Binding this site on the ArnR1-like winged helix-turn-helix domain-containing protein from the TACK group means satisfying a largely polar surface of mixed charge. Acidic and basic side chains surround small residues and a few nonpolar ones, so a binder must compensate for the water it displaces with well-placed hydrogen bonds, salt bridges and packing.

Target sequence: MKKYRSKLKIMSDMLSIIASEGRAGPTKIMYGANLSHERLVRYLNELEERGLIKEVKVEERSFYELTDKGSSFLTELRKLEAFAKAFGVEL

Starting nanobody: DVQLQESGGGLVQAGGSLRLSCAASGSILKFESQGWWRQAPGKEREFVARITDKGDPSLADSVKGRFTISIDSAENTLALQMNRLKPEDTAVYYCFAFRYILYWGQGTQVTVSS

Predicted starting complex, target first:
């Protein structure tokens, strides 16, 4: 029974929503990754600092897109998650 | 394994139209979303459009009103209709599809001459 998500799992969830949308606004990411606003802001800042996402302004609204690094990171993370799960380990 | 193949790129005069297609083959043929990104020389990739499995489109502001994204369910192919093309639309266009991970095509060149 999962009670908490690891930081890595939260980042994976956020990147997945952005990937699926092509680009996603903060509200879509917040609800899709099941985050409080405070956690949303914190994780968005971290993902941006690491170069995994970038912010794009459209008029006065913020959207987030995956960078090339972000796309690669998500792919490798998902491969690792699948591998670990085959041994009964959840990341 | 999943492979995406773009077609329909080429050279067109400003004001003209092109229709890009993306065909998927392999083990997964049903995606959560599909769409297009582009990369002009010396620039980062930029989002163009995506469509969800429910048919909900989203397009970048720079192409709204000129581009239409659709899925041909009979042929299971993603399409991008590009009208009123501008020199600024010159780029390599990549299709993408998402299901668990992102899949990318090889890209097709679109060149819009003035």
């Amino acid at each position: 029974m999962k009670k908490y998500r690891s930081k890595l799992k939260i980042m994976s969830d956020m990147l997945s929503i952005i990937a699926s949308e092509g680009r996603a606004g903060p509200t879509k990411i917040m609800y899709g990754a099941n985050l409080s606003h405070e956690r949303l802001v914190r994780y968005l800042n971290e993902l941006e600092e690491r170069g995994l996402i970038k912010e794009v302004k459209v008029e006065e609204r913020s959207f987030y897109e995956l960078t090339d690094k972000g796309s690669s990171f998500l792919t490798e993370l998902r491969k690792l998650e699948a591998f670990a799960k085959a041994f009964g380990v959840e990341l | 394994d999943v492979q995406l193949q773009e077609s329909g790129g080429g050279l067109v005069q400003a004001g003209g139209s092109l229709r890009l297609s993306c065909a998927a083959s392999g083990s997964i043929l049903k995606f959560e979303s599909q769409g297009w990104w582009r990369q002009a020389p010396g620039k980062e990739r930029e989002f163009v459009a995506r469509i969800t499995d429910k048919g909900d489109p989203s397009l970048a502001d720079s192409v709204k009103g000129r581009f239409t994204i659709s899925i041909d369910s009979a042929e299971n192919t993603l399409a991008l209709q590009m009208n009123r093309l501008k020199p600024e639309d010159t780029a390599v266009y990549y299709c993408f599809a998402f299901r668990y991970i992102l899949y990318w095509g090889q890209g097709t060149q679109v060149t819009v001459s003035s």

Numbering is sequential along each chain and follows no antibody scheme. All structures and effects on binding are computed, and none has been checked by experiment.

Initially, the binder's CDR3 loop rests Phe98 on target Ser16, Ala19 and Ser20, Tyr100 on Arg78, Ile101 on Thr75 and Arg78, and Leu102 on Ala19. Binder Ser33 in CDR1 hydrogen-bonds to the backbone of target Ser20, while Arg50 in CDR2 pairs with target Glu21. Each mutant is compared with the parent sequence, meaning the best design so far, and its changes are kept only if it improves on that parent.

## Mutant 1

Q34M, F98L and L102T together are predicted to be strongly deleterious. No reliable binding pose emerges, so the new contacts are unknown. Both CDR3 changes shrink side chains that cover target Ala19, which may loosen the loop's fit.

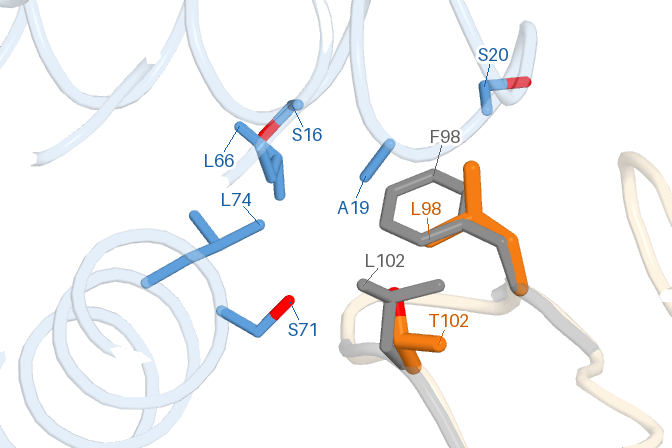
F98L and L102T overlaid on the parent's pose near target Ala19 and Ser20, with old side chains gray, new ones orange and target residues blue. The close-ups each come from a single predicted structure, whose polar contacts are dashed; only those that persist from model to model count as bonds in the text.

## Mutant 2

With R50Q, Y100W and I101W, computed binding goes down sharply. The binder cannot be placed with confidence. Glutamine lacks the charge for a salt bridge to target Glu21, and two adjacent tryptophans may crowd the helix carrying target Arg78.

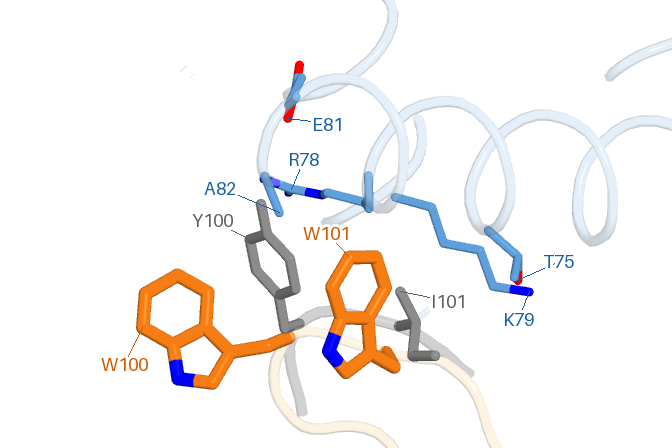
I101W and Y100W on the parent's pose, beside target Thr75 and Arg78.

## Mutant 3

The combination R50S, Y100W and L102F is predicted to be highly damaging. Serine is too short to replace the binder's arginine against target Glu21, and both CDR3 changes add bulk. Without a dependable pose, either explanation is tentative.

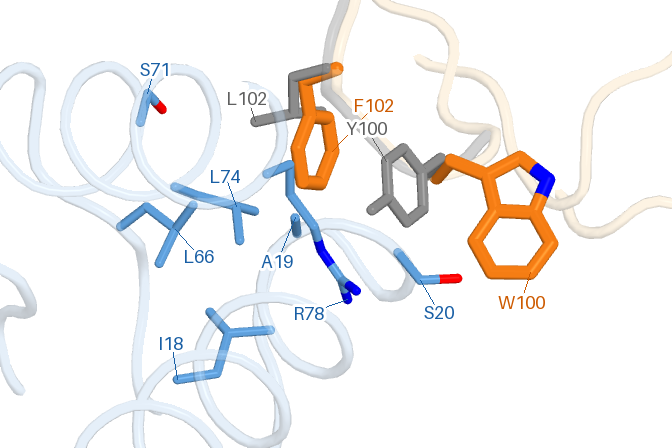
L102F and Y100W on the parent's pose, near target Ala19 and Arg78.

## Mutant 4

F98Q, Y100S and I101L send computed binding far down. The docking is uncertain, but exchanging two aromatic rings for polar groups plausibly costs CDR3 its packing around target Ala19 and Arg78.

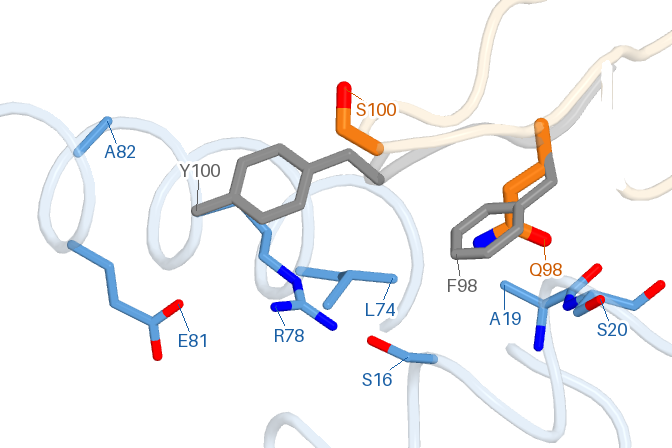
F98Q and Y100S on the parent's pose, with target Ser20 and Arg78.

## Mutant 5

S33R, R50E and L59I are predicted to be severely deleterious. The complex has no convincing arrangement. Reversing the charge at binder position 50 probably repels target Glu21, and arginine may not fit where the small Ser33 meets the target backbone.

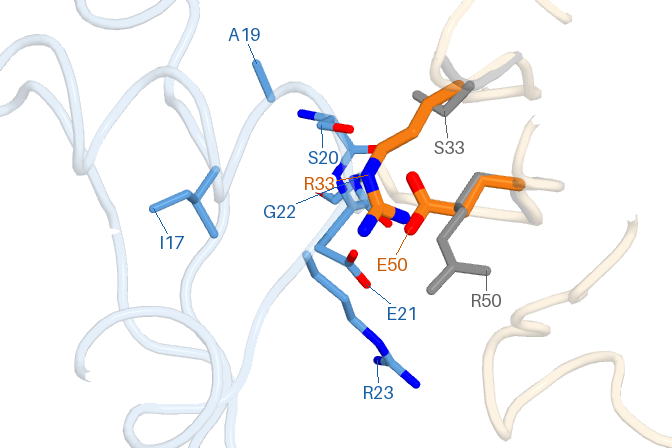
R50E and S33R on the parent's pose, near target Ser20 and Glu21.

## Mutant 6

After E32D, F98I and Y100V, computed binding goes down steeply. No pose is trustworthy. Isoleucine and valine branch close to the backbone and may lack the reach of the rings that lie against target Ser20 and Arg78.

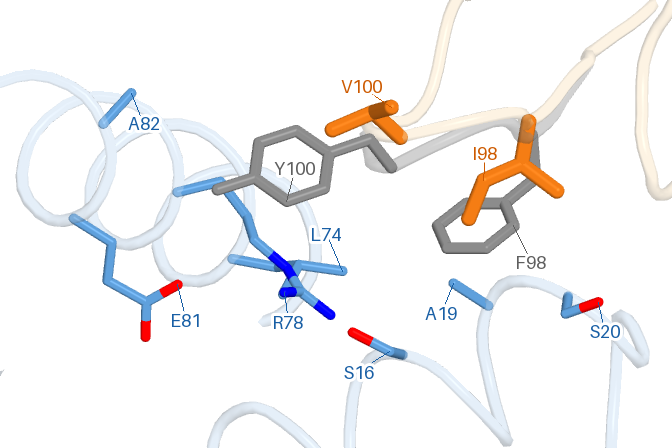
F98I and Y100V on the parent's pose, beside target Ser20 and Arg78.

## Mutant 7

The set E32P, L59D and Y100F is predicted to be very damaging. Binder Phe100 lies against target Arg78 and Ala82, but its backbone no longer hydrogen-bonds to Arg78. Binder positions 32 and 59 lose their faint contacts with target Ser20 and Arg23, although Ser33 gains packing on Ser20. These modest differences do not fully explain so large a drop.

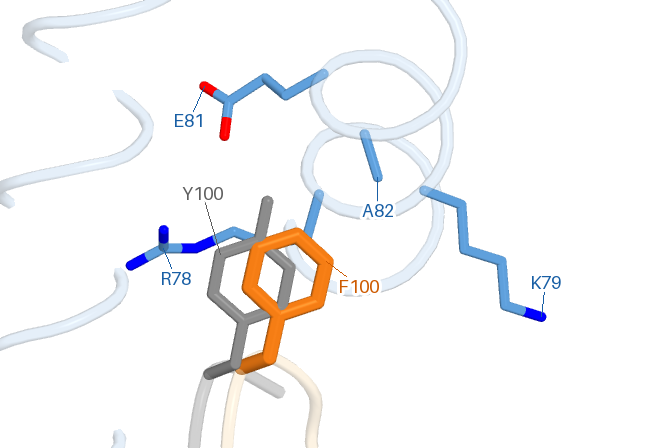
Y100F beside target Arg78 and Ala82.

## Mutant 8

S33A, F98L and Y100E are predicted to be strongly deleterious as a group. They remove a hydroxyl near target Ser20 and both contacting rings of CDR3. Lost packing is a possible cause, though the binder's position is unresolved.

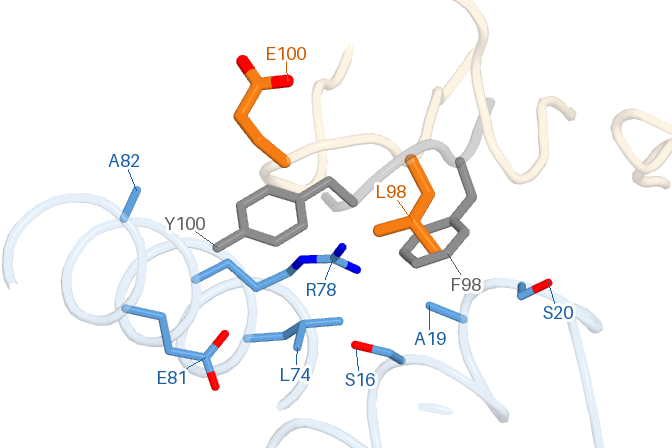
F98L and Y100E near target Ser20 and Arg78.

## Mutant 9

With T52K, D53S and S58G in CDR2, computed binding goes up. Binder Thr52 has no lasting contact, whereas Lys52 forms a salt bridge to target Glu21, already the partner of Arg50. This added attraction may outweigh the nearby positive charge of target Lys28. Binder positions 53 and 58 still make no steady contact, while Glu32 gains a hydrogen bond to target Ser20 and Ser33 packs against it. All three changes enter the parent sequence.

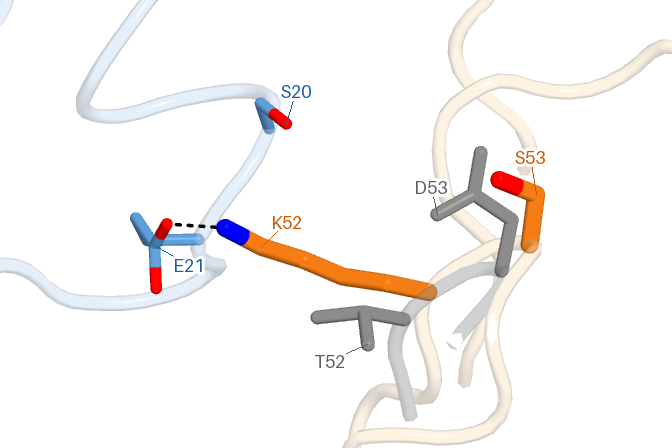
T52K and D53S with target Ser20 and Glu21.

## Mutant 10

F98D, Y100E and I101L are predicted to be beneficial. Binder Asp98 trades the ring's packing for a salt bridge to target Arg78. Glu100 only grazes that arginine, giving up the tyrosine's hydrogen bonds, but the backbone of binder Arg99 now bonds to it. Leu101 keeps the contacts with target Thr75 and Arg78 and adds Lys79, whose long side chain offers nonpolar surface despite its charge. Binder Leu102 also reaches target Leu74, and Trp37 meets target Gly22.

This mutant becomes the parent sequence. Y100E and I101L each appear earlier in a deleterious mutant, which shows why a group's outcome cannot be assigned to each member.

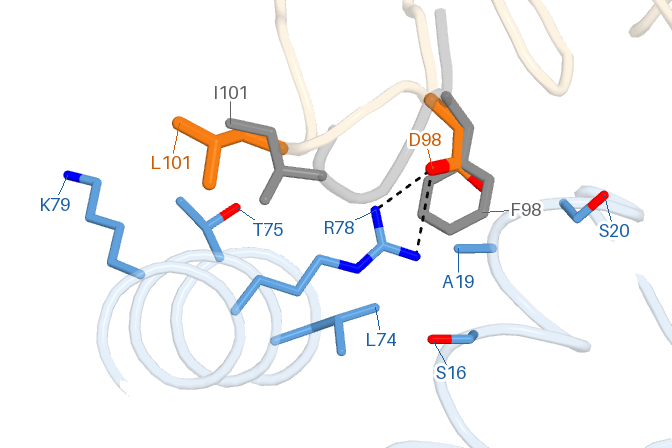
F98D and I101L among target Ser20, Thr75, Arg78 and Lys79.

## Mutant 11

The changes K30S, P57T and R99A are predicted to be advantageous. Binder positions 30 and 57 have no persistent contact before or after. Ala99 preserves the hydrogen bond to target Arg78, which needs only the binder's backbone, and Asp98 gains one to the backbone of target Ser20. Removing positive charge near Arg78 may help, but no single change is isolated. All three are carried forward.

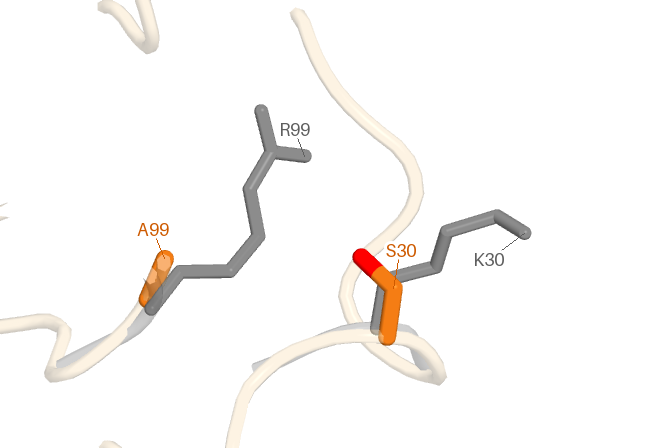
R99A and K30S, with no target residue near enough to be drawn.

## Mutant 12

D98H, A99E and L102F bring computed binding down greatly. Binder His98 merely brushes target Ser16 and Ser20, losing the aspartate's salt bridge and hydrogen bond. Phe102 retains target Ala19 but loses Ser71 and Leu74, suggesting that the ring fits less well than leucine. The backbone bond to target Arg78 shifts from binder position 99 to 100.

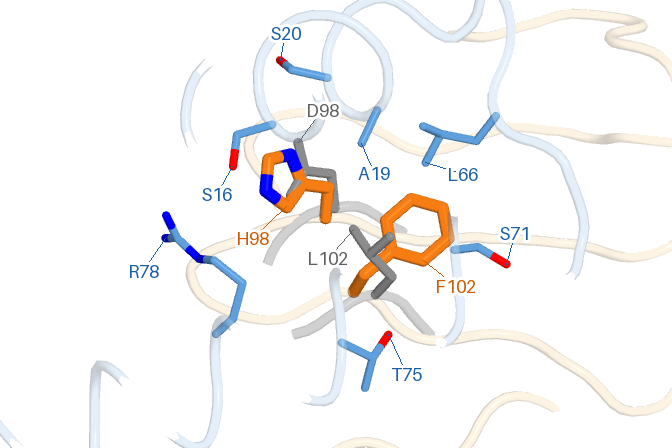
L102F and D98H near target Ala19, Ser20 and Arg78.

## Mutant 13

I28T, A99S and E100W are predicted to be deleterious. Binder position 28 stays out of steady contact, and Ser99 keeps the backbone bond to target Arg78. Trp100 only skims target Arg78, Lys79 and Ala82, apparently too little to offset binder Leu102 leaving target Ala19.

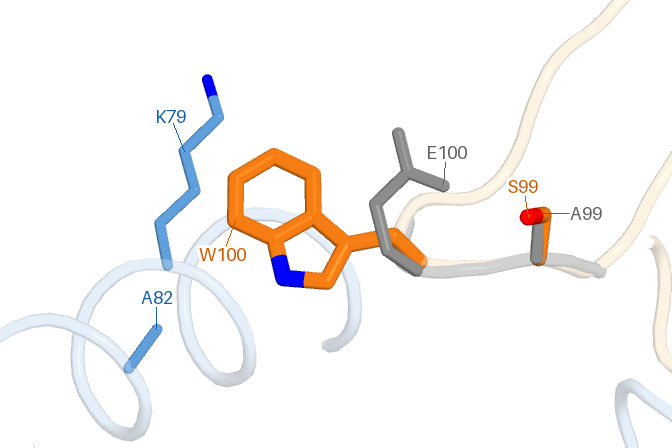
E100W and A99S with target Lys79 and Ala82.

## Mutant 14

For S33A, D98L and L101D, the predicted effect is severely damaging. Binder Ala33 and Leu98 both touch target Ser20, but neither side chain can hydrogen-bond to its backbone, and the salt bridge to target Arg78 disappears. Asp101 contacts only target Thr75, so placing an acid near Arg78 and Lys79 does not guarantee an ion pair.

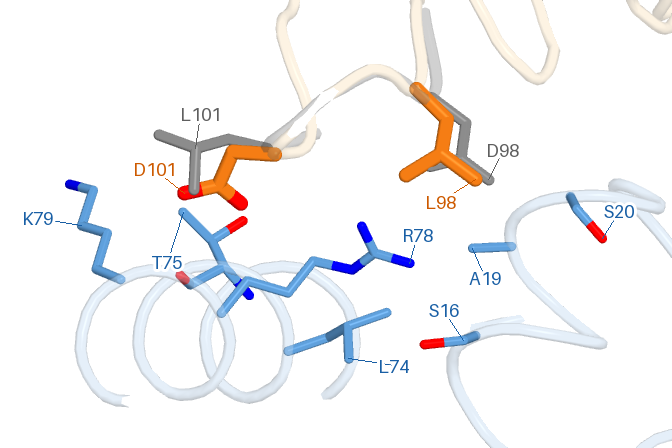
L101D and D98L beside target Ser20, Thr75 and Arg78.

## Mutant 15

With R50Y, E100L and L102P, computed binding goes far down. No credible pose remains. Tyrosine cannot reproduce the charge pairing with target Glu21, and proline may distort CDR3 where leucine covers target Ala19, Ser71 and Leu74.

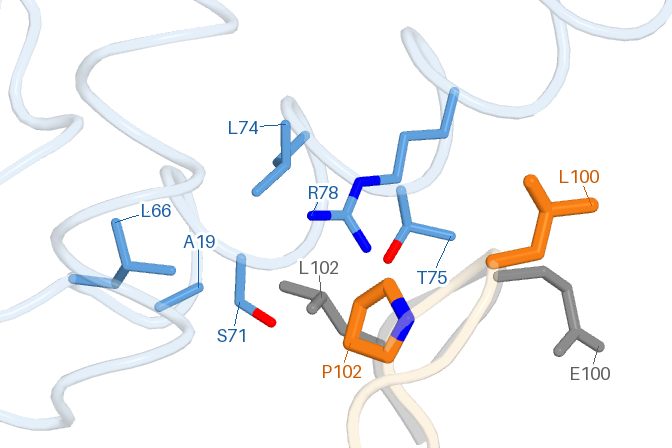
L102P and E100L on the parent's pose, near target Ala19, Leu74 and Arg78.

## Mutant 16

D98E, A99K and L102A are predicted to be highly deleterious. The binder's placement is uncertain. Glutamate keeps the charge but may be too long for the aspartate's geometry, lysine restores positive charge near target Arg78, and alanine offers little surface to target Leu74.

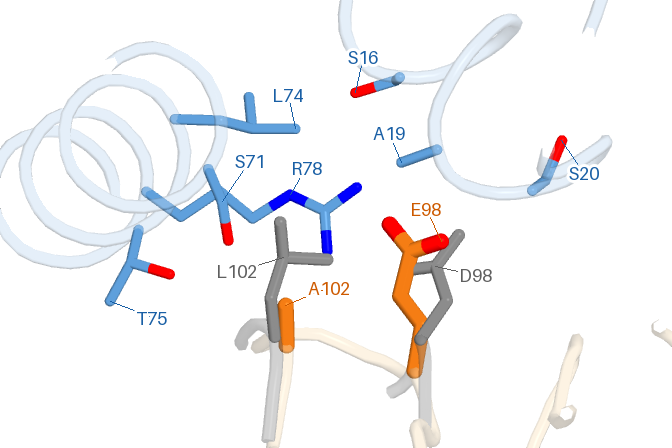
D98E and L102A on the parent's pose, with target Ser20, Leu74 and Arg78.

## Mutant 17

D98Y, A99S and E100I drive computed binding down sharply. Binder Tyr98 lies on target Ser16, Ala19 and Ser20 and hydrogen-bonds to Ser16 and Arg78, and the backbones of Ser99 and Ile100 also bond to that arginine. However, the salt bridge is gone, and binder Leu101, Leu102 and Trp104 lose target Thr75, Ala19 and Ser71, respectively. The ring may gain its contacts at its neighbors' expense.

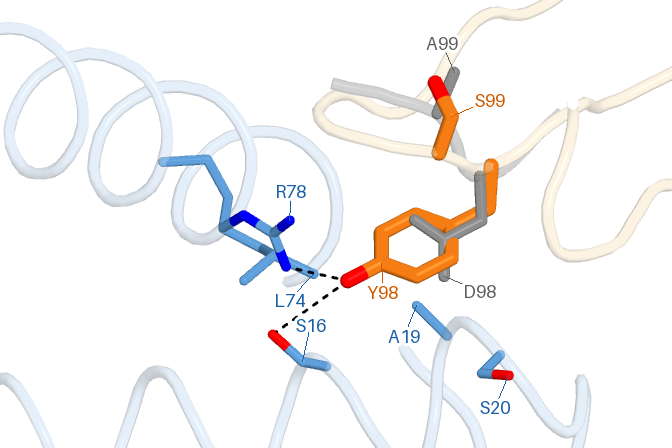
D98Y and A99S near target Ser16, Ser20 and Arg78.

## What the predictions favor

Mutant 11 is the best design, with predicted binding far better than at the start. It carries K30S, T52K, D53S, P57T, S58G, F98D, R99A, Y100E and I101L.

Final sequence: DVQLQESGGGLVQAGGSLRLSCAASGSILSFESQGWWRQAPGKEREFVARIKSKGDTGLADSVKGRFTISIDSAENTLALQMNRLKPEDTAVYYCFADAELLYWGQGTQVTVSS

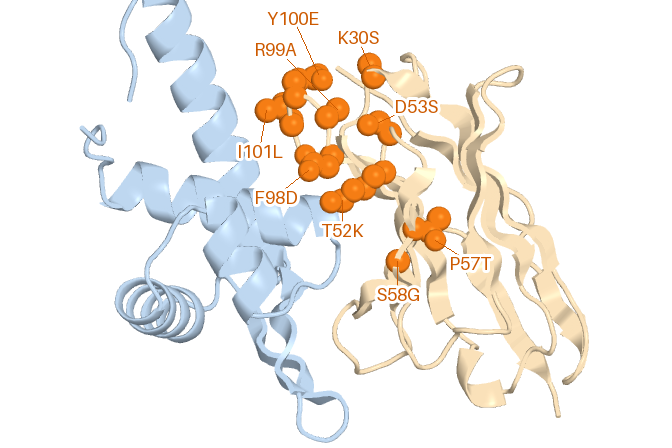
The final complex, with the target pale blue, the binder pale orange and side chains that differ from the start as orange spheres.

The predictions favor precisely placed opposite charges: binder Arg50 and Lys52 against target Glu21, and the short, acidic Asp98 against target Arg78. Binder Ser33 and Asp98 supply hydrogen bonds to the backbone of target Ser20, while a small residue suffices at 99, which binds through its own backbone. Leucines suit 101 and 102, covering the target helix from Ser71 to Lys79, along with Ala19.

The binder's framework adds Trp37 and Phe47 around target Gly22 and Glu65, and salt bridges from Glu44 and Arg45 to target Lys54 and Asp68, though these positions are never varied.

The predictions disfavor combinations that remove the positive charge at binder position 50, replace Ser33 or Asp98, put an acid at 101, reshape Leu102 or add tryptophan to CDR3. Because the changes always come in groups, each preference for a single position is an inference.